# Mutating a minibinder against CB1 cannabinoid receptor-interacting protein 1

The target was CB1 cannabinoid receptor-interacting protein 1 from unclassified Flavobacteriaceae, possibly a single domain of it.

Target sequence: MMKAKLHTVDGIDYLTFKVNEEVGITQLPVITKGTRQGTNAWNWNGSLDKPTLKPSIRTRYYNGKEMTEIHYWLNDGVCQCLSDCKDGNAGKNIELIEMT

Starting binder: NLVEMTVPVPDKRQLTDEQIKETRAKLRERLGPDYEVVGVEAVTLGDDDVVMVRFRTSLVRGAKERVARVLREILAQ

Structure prediction before any mutation:
């Protein structure tokens, strides 16, 4: 049951996961042994099933009406949404949708 | 179908909401009608952003590379 996928472009590893239908797909550079040194990237626990990223993730996106924002810790495949979210998710936990 | 592409913002900066909208518009203009830019989003890491673009195109070869190149050029300006 995979919550994320990993792929490489030009020596940079990217982790792709789906938060929910509104936020959608998120694709971020992550640090692995294959990640080119000096790349600004998230620290990753190496798990596709229960991904953990550090530091927190702040995404600004268009929700169909306005620019809005989600801010969360990704811990073991769960988005723990911080109190400063602007999109109505403050304080919520959102489990990542399975990637196929 | 839908393709996701992510590039870092050069010079270690964060984009404003208006810069995100402007980037989307410039990307649409530069890529032309063979590309449908569905969305442009900023994800913040510390003091810096990465930009994720979602797009569709019927073109097979070199599409990701062209979008990435054009996006990097826009972000460098």

All structures and binding outcomes described here were computed, and none was measured.

## 1. Val43 and Thr44

The starting binder served as the template, the design to beat. Its second strand received leucine in place of Val43, which touched target Leu28, Trp42 and Thr59, and tryptophan in place of Thr44, which hydrogen-bonded to target Arg58. The candidate came out far behind in the prediction, with no reliable binding mode. Either larger side chain may have disturbed the pairing of binder and target strands.

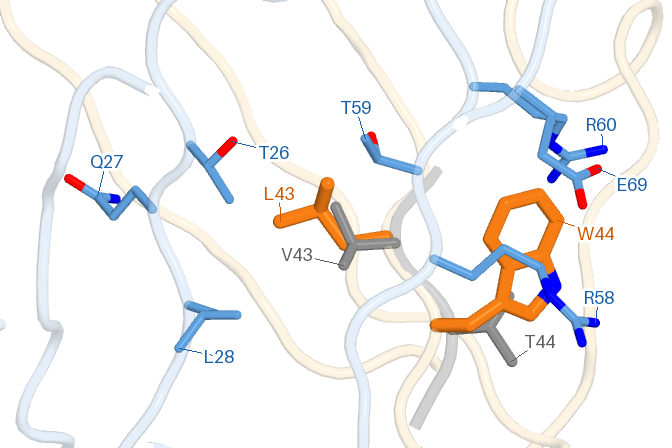
Leu43 and Trp44 near target Leu28, Arg58 and Thr59, with old side chains gray, new ones orange and target residues blue. These views use one predicted model apiece and draw its polar contacts as dashes; the description keeps to bonds found in a majority of the models.

## 2. Ile20 and Lys21

The binder's first helix took leucine in place of both Ile20, which rested against target Arg60 and Met67, and Lys21, which grazed Met67. The pair was predicted to strengthen binding and became the template. Leu20 kept the old contacts and Leu21 settled against Met67. A better nonpolar match to the methionine may have outweighed contacts lost at binder Thr6 and Val43.

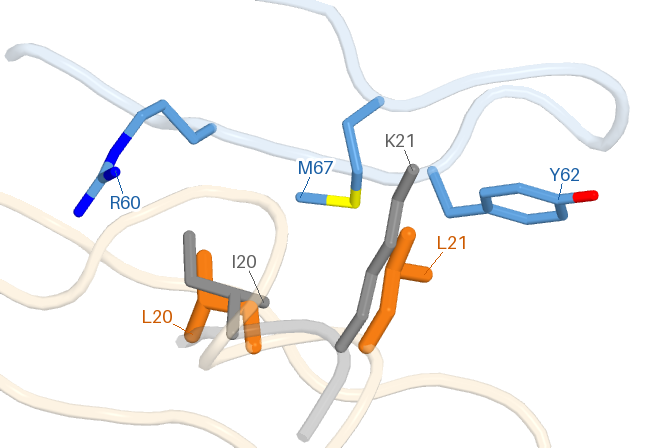
Leu20 and Leu21 with target Arg60, Tyr62 and Met67.

## 3. Thr6, Leu45 and Arg54

This candidate carried alanine in place of Thr6, tyrosine in place of Leu45 and glutamine in place of Arg54, one on each strand. On the target, the threonine had touched Tyr14 and hydrogen-bonded to Gln27, the leucine had nestled among Asn40, Ala41, Trp42 and Pro55, and the arginine had skimmed Val23 and Ile25. It underperformed severely in silico and could not be placed dependably. Losing the threonine hydroxyl or crowding the leucine's site could have contributed.

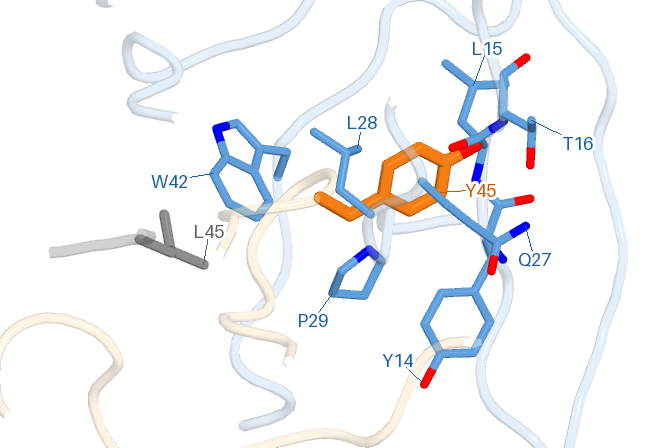
Tyr45 laid onto the earlier pose, with target Leu28, Pro29 and Trp42.

## 4. Asn1

Serine was put in place of Asn1, at a binder terminus with no lasting target contact. The mutation was predicted to be advantageous and entered the template. Ser1 made no stable contact either, but the first strand's interactions shifted. Binder Pro8 now met target Tyr14 and Gln27, and Thr6 met Ile25, while some earlier contacts of binder Glu4 and Thr6 disappeared. Any benefit was presumably indirect.

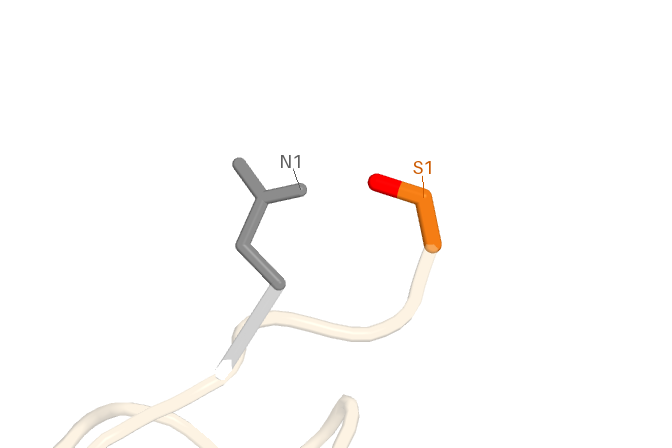
Ser1 in place of Asn1, with the old binder laid onto the new pose and no target residue close enough to draw.

## 5. Pro8, Arg24 and Ala42

The binder received arginine in place of Pro8, which lay against target Tyr14 and Gln27; glutamine in place of Arg24, which brushed target Tyr62; and asparagine in place of Ala42, whose backbone paired with that of target Arg60. The set was predicted to be highly damaging, leaving no credible complex. Asparagine's modest strand propensity was one possible cause among several.

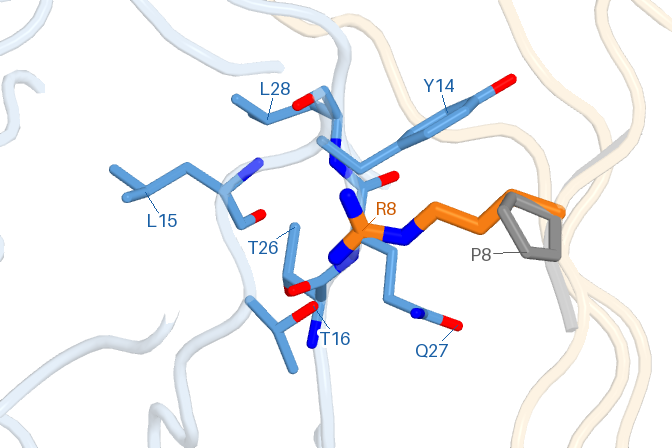
Arg8 laid onto the earlier pose, near target Tyr14 and Gln27.

## 6. Leu15

Phenylalanine stood in place of Leu15, a binder loop residue with a backbone hydrogen bond to target Arg60. This lone mutation was predicted to weaken binding greatly, and the pose became uncertain. A backbone bond does not require leucine, so the ring may instead have disturbed the loop's shape.

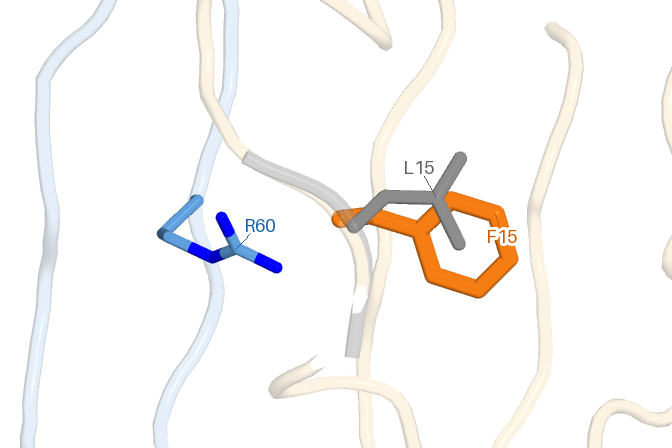
Phe15 laid onto the earlier pose, with target Arg60.

## 7. Leu15 and Asp17

Histidine in place of the same Leu15 was combined with valine in place of Asp17, a first-helix residue that formed a salt bridge with target Arg60 and touched Met67. The prediction put this candidate far behind, without a trustworthy pose. Valine could not preserve the charge pair, although another ring at position 15 might also have been responsible.

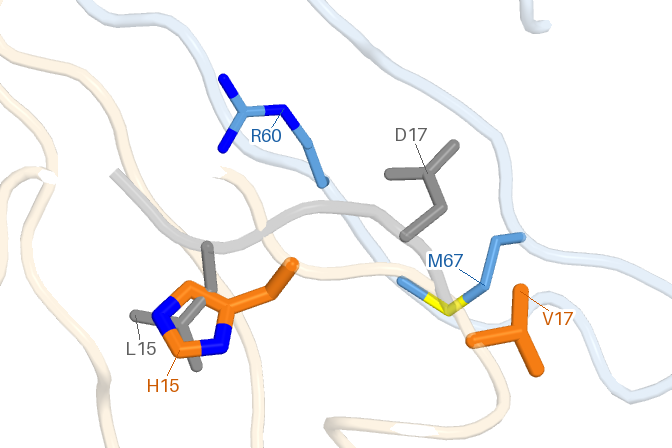
His15 and Val17 with target Arg60 and Met67.

## 8. Asp17 and Met52

Here glutamine went in place of Asp17, the partner of target Arg60, and phenylalanine in place of Met52, which reached from the third strand to target Thr26 and Gln27. The candidate fared much worse than the template in silico, and its position was unresolved. Glutamine lacked the negative charge, and a rigid ring may have fitted less readily than flexible methionine.

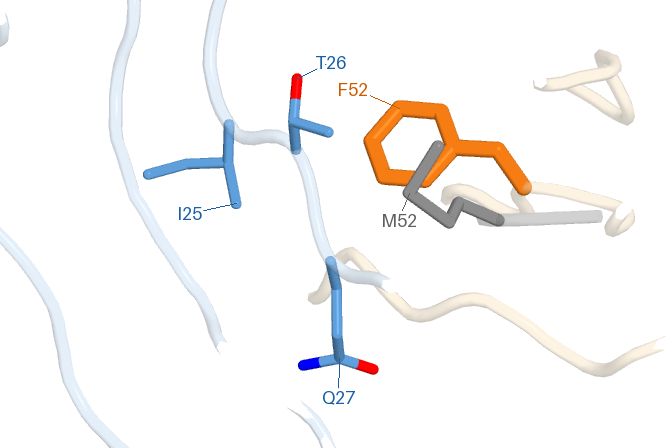
Phe52 beside target Ile25, Thr26 and Gln27.

## 9. Pro8, Thr16 and Asp17

The mutations were histidine in place of Pro8, next to target Tyr14 and Gln27; glutamate in place of Thr16, a loop residue at the fringe of target Arg60; and tryptophan in place of salt-bridging Asp17. Predicted binding weakened sharply, and no convincing arrangement emerged. Every replacement of Asp17 had accompanied a large loss, suggesting that its charge mattered, but none was tested alone.

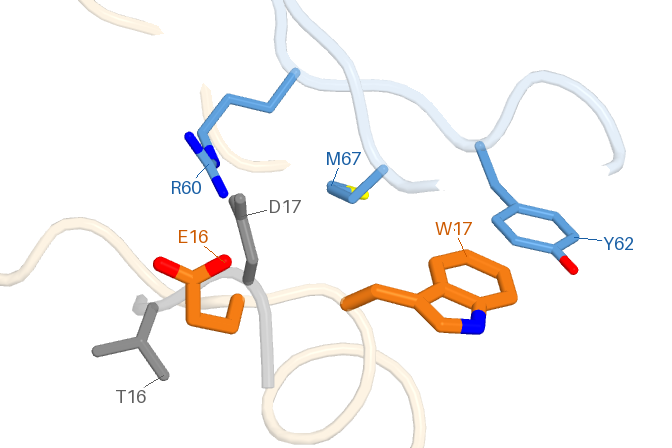
Glu16 and Trp17 with target Arg60, Tyr62 and Met67.

## 10. Pro8

Alanine alone was tried in place of Pro8, the first-strand neighbor of target Tyr14 and Gln27. It was predicted to be tolerated, with no clear gain, so the template kept proline. Ala8 retained both contacts and added a backbone hydrogen bond to Gln27. Alanine has the amide hydrogen that proline lacks, but this may merely have offset the loss of rigidity.

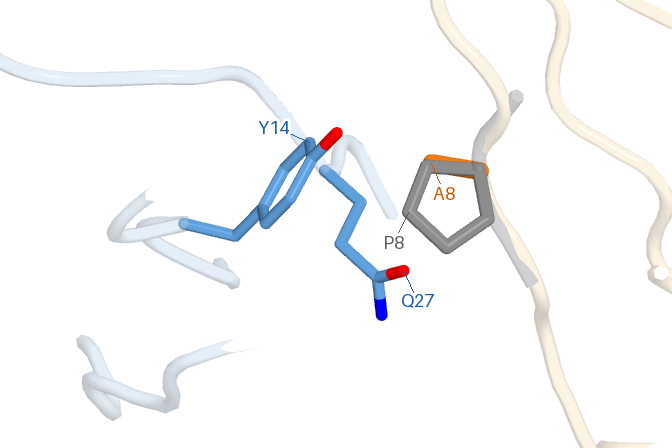
Ala8 with target Tyr14 and Gln27.

## 11. Arg24, Val43 and Met52

This binder had alanine in place of Arg24, aspartate in place of Val43 and glutamine in place of Met52. The old residues had, respectively, skirted target Tyr62, touched Trp42 and Thr59, and touched Thr26 and Gln27. It fell far behind in the prediction and lacked a well-defined pose. Burying a carboxylate beside the target's tryptophan was a plausible penalty, though it was not isolated.

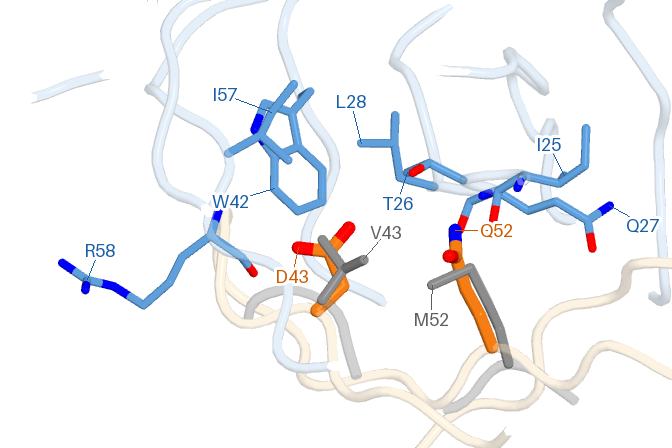
Asp43 and Gln52 laid onto the earlier pose, with target Thr26, Gln27, Leu28 and Trp42.

## 12. Thr16

The binder's loop took tryptophan in place of Thr16, which made only glancing contact with target Arg60. The mutation was predicted to be severely damaging, with no secure placement. So slight a contact did not explain this. Threonine just before a helix often caps it, a role tryptophan would fill poorly.

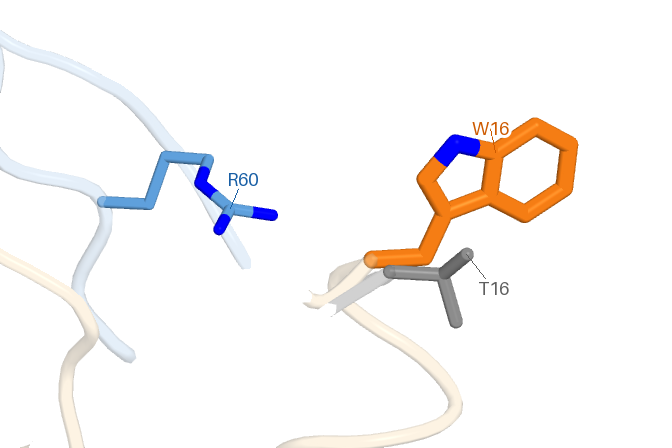
Trp16 laid onto the earlier pose, with target Arg60.

## 13. Arg72

In the second helix, tryptophan was introduced in place of Arg72, which formed a salt bridge with target Asp10. The candidate underperformed in silico. Trp72 found no steady partner, and the first strand largely reverted to its contacts from before the Ser1 mutation. The missing charge pair probably contributed.

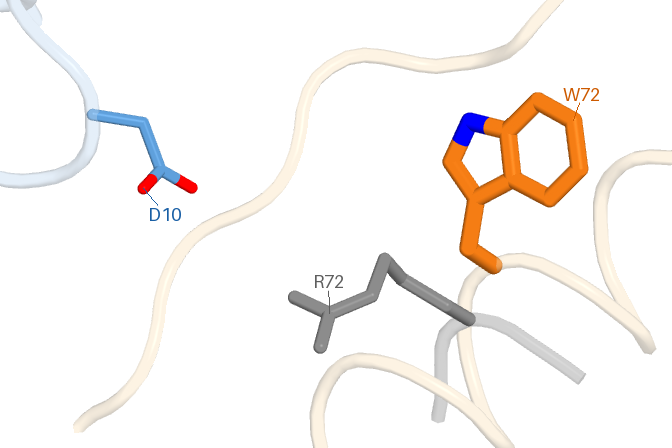
Trp72 with target Asp10.

## 14. Pro10, Leu20 and Glu41

The binder gained leucine in place of Pro10, a first-strand residue only just reaching target Ile12, Tyr14 and Thr39. Isoleucine returned in place of Leu20, against target Arg60 and Met67, and tyrosine went in place of Glu41, a second-strand residue against target Tyr61. This candidate came out far ahead in the prediction and became the template.

Leu10 fitted against target Ile12, Tyr14 and Pro29, Tyr41 spanned Val23, Thr59 and Tyr61, and Ile20 kept its predecessor's partners. Binder Val43 and Val50 also engaged target Leu28. Fuller coverage of these largely nonpolar patches was the likely benefit, although no single mutation could be credited.

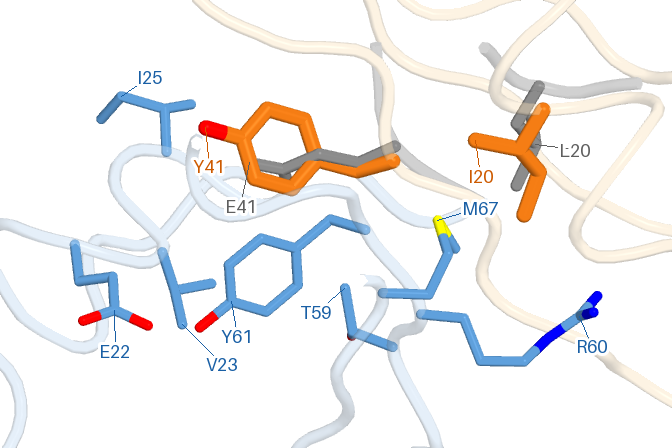
Tyr41 and Ile20 with target Val23, Thr59, Arg60, Tyr61 and Met67.

## 15. Pro8, Asp48 and Arg54

Phenylalanine was put in place of Pro8, beside target Tyr14 and Gln27. The third strand received asparagine in place of Asp48, hydrogen-bonded to target Asn40, and tyrosine in place of Arg54, now hydrogen-bonded to the backbone of target Glu21 and Glu22. The combination was predicted to weaken binding drastically. Phe8 and Asn48 kept their partners, but Tyr54 had none, and binder Thr6, Leu10 and Leu45 lost contacts. Arginine's long, positive side chain probably suited that acidic loop better.

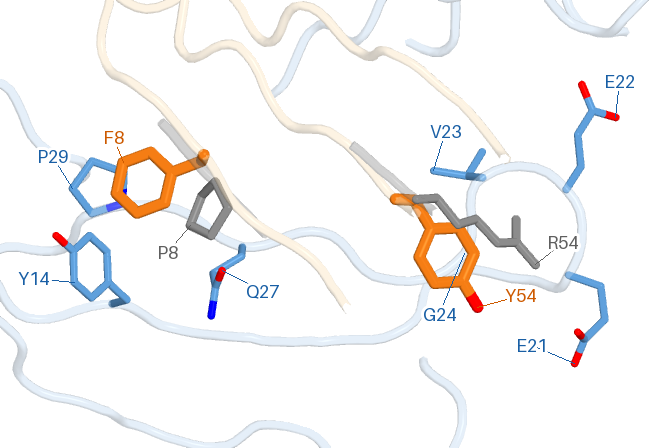
Phe8 and Tyr54 with target Tyr14, Glu21, Glu22 and Gln27.

## 16. Ile20, Val40 and Leu45

This candidate had phenylalanine in place of Ile20, against target Arg60 and Met67; tryptophan in place of Val40, on the margin of target Arg60, Tyr61 and Tyr62; and tyrosine in place of Leu45, among target Asn40, Ala41, Trp42 and Pro55. It underperformed by a wide margin in silico. Phe20 lost Arg60, Trp40 stayed peripheral, and Tyr45 traded a hydrogen bond to Asn40 for one to Ala41. Binder Leu10, Tyr41 and Val43 also shed contacts, suggesting that the added bulk loosened the overall fit.

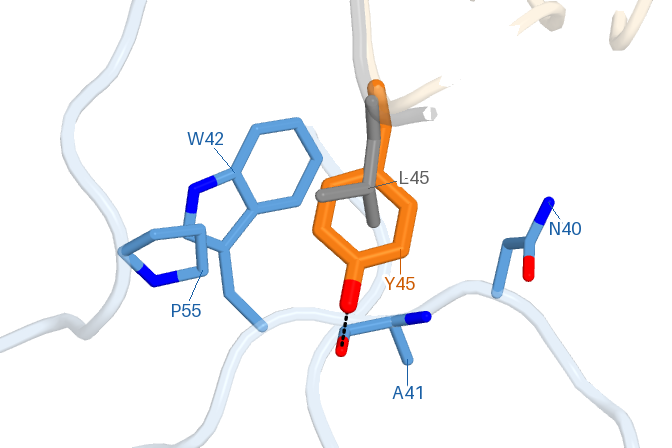
Tyr45 with target Asn40, Ala41, Trp42 and Pro55.

## 17. Leu15

Glutamate was tested in place of Leu15, whose backbone bonded to target Arg60. The prediction left it about level with the template, which stayed unchanged. Glu15 preserved the bond. The loop apparently accepted flexible side chains of either polarity more readily than rings, although the rings were tried on an earlier template.

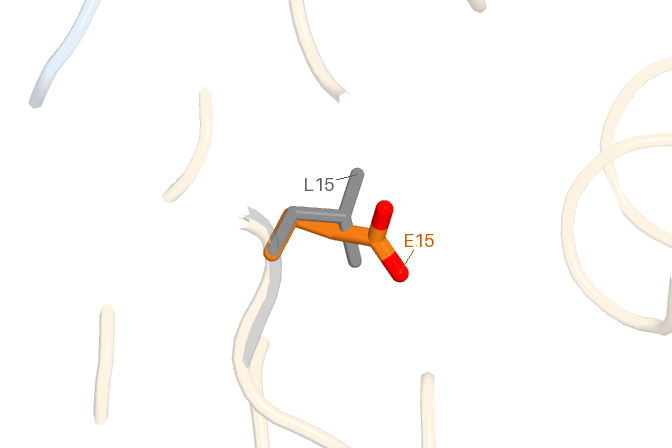
Glu15 in place of Leu15, with no target residue close enough to draw.

## 18. Leu21, Asp49 and Met52

The binder took tyrosine in place of Leu21, which touched target Tyr62 and Met67; glutamine in place of Asp49, which was salt-bridged to target Arg60; and serine in place of Met52, which covered target Thr26 and Gln27. The candidate came out behind in the prediction. Tyr21 lost Met67, Gln49 scarcely reached Arg60, and Ser52 only grazed Gln27. Reduced charge pairing and nonpolar contact probably shared the blame.

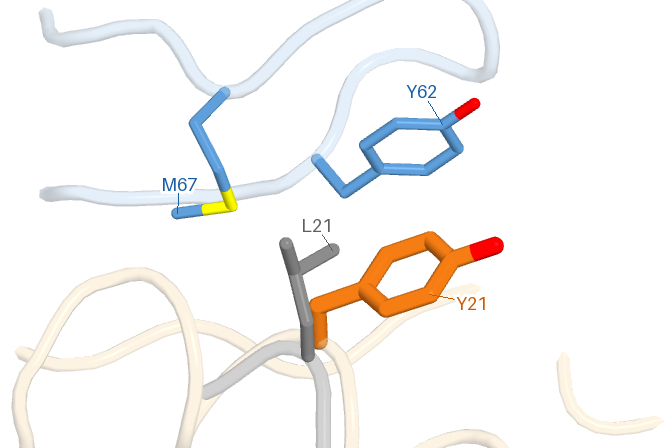
Tyr21 with target Tyr62 and Met67.

## What the predictions favored

Candidate 14 was the best overall, far outperforming the starting binder in silico with a confidently modelled interface. It differed from the start at Ser1, Leu10, Leu21 and Tyr41.

Final binder: SLVEMTVPVLDKRQLTDEQILETRAKLRERLGPDYEVVGVYAVTLGDDDVVMVRFRTSLVRGAKERVARVLREILAQ

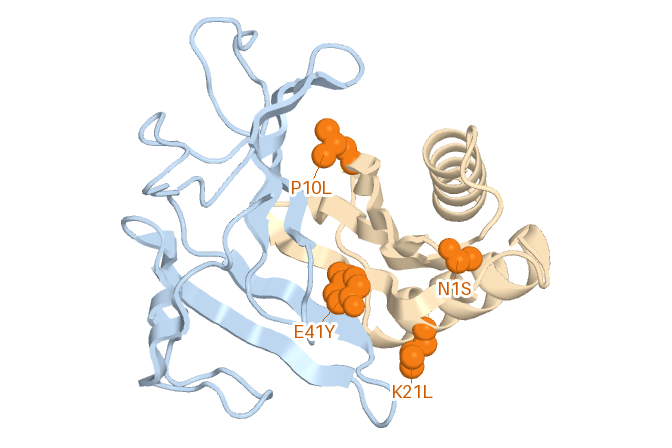
The final complex, with the target pale blue, the binder pale orange and side chains that differ from the start as orange spheres.

The predictions favored a binder whose second strand paired with the target, with the Ala42 backbone bonded to target Arg60. Around it they favored fitted hydrophobic side chains: Leu10 against target Ile12, Tyr14 and Pro29; Tyr41 across Val23, Thr59 and Tyr61; Val43 and Val50 at Leu28; Leu45 by Trp42 and Pro55; Met52 over Thr26 and Gln27; and aliphatic residues at binder positions 20 and 21 against Met67.

Among polar contacts, the favored design kept Asp17 and Asp49 around target Arg60, Asp48 at target Asn40, and Arg54 at the target's acidic loop. Binder position 8 accepted proline or alanine, and position 15 leucine or glutamate.

The clearest mutations to avoid, each predicted to be damaging alone, were large rings at binder positions 15 and 16 and tryptophan in place of Arg72. More tentatively, since the mutations came in groups, the predictions disfavored removing the charges facing target Arg60, enlarging Val43 or Leu45, and putting polar residues at binder positions 43 and 52.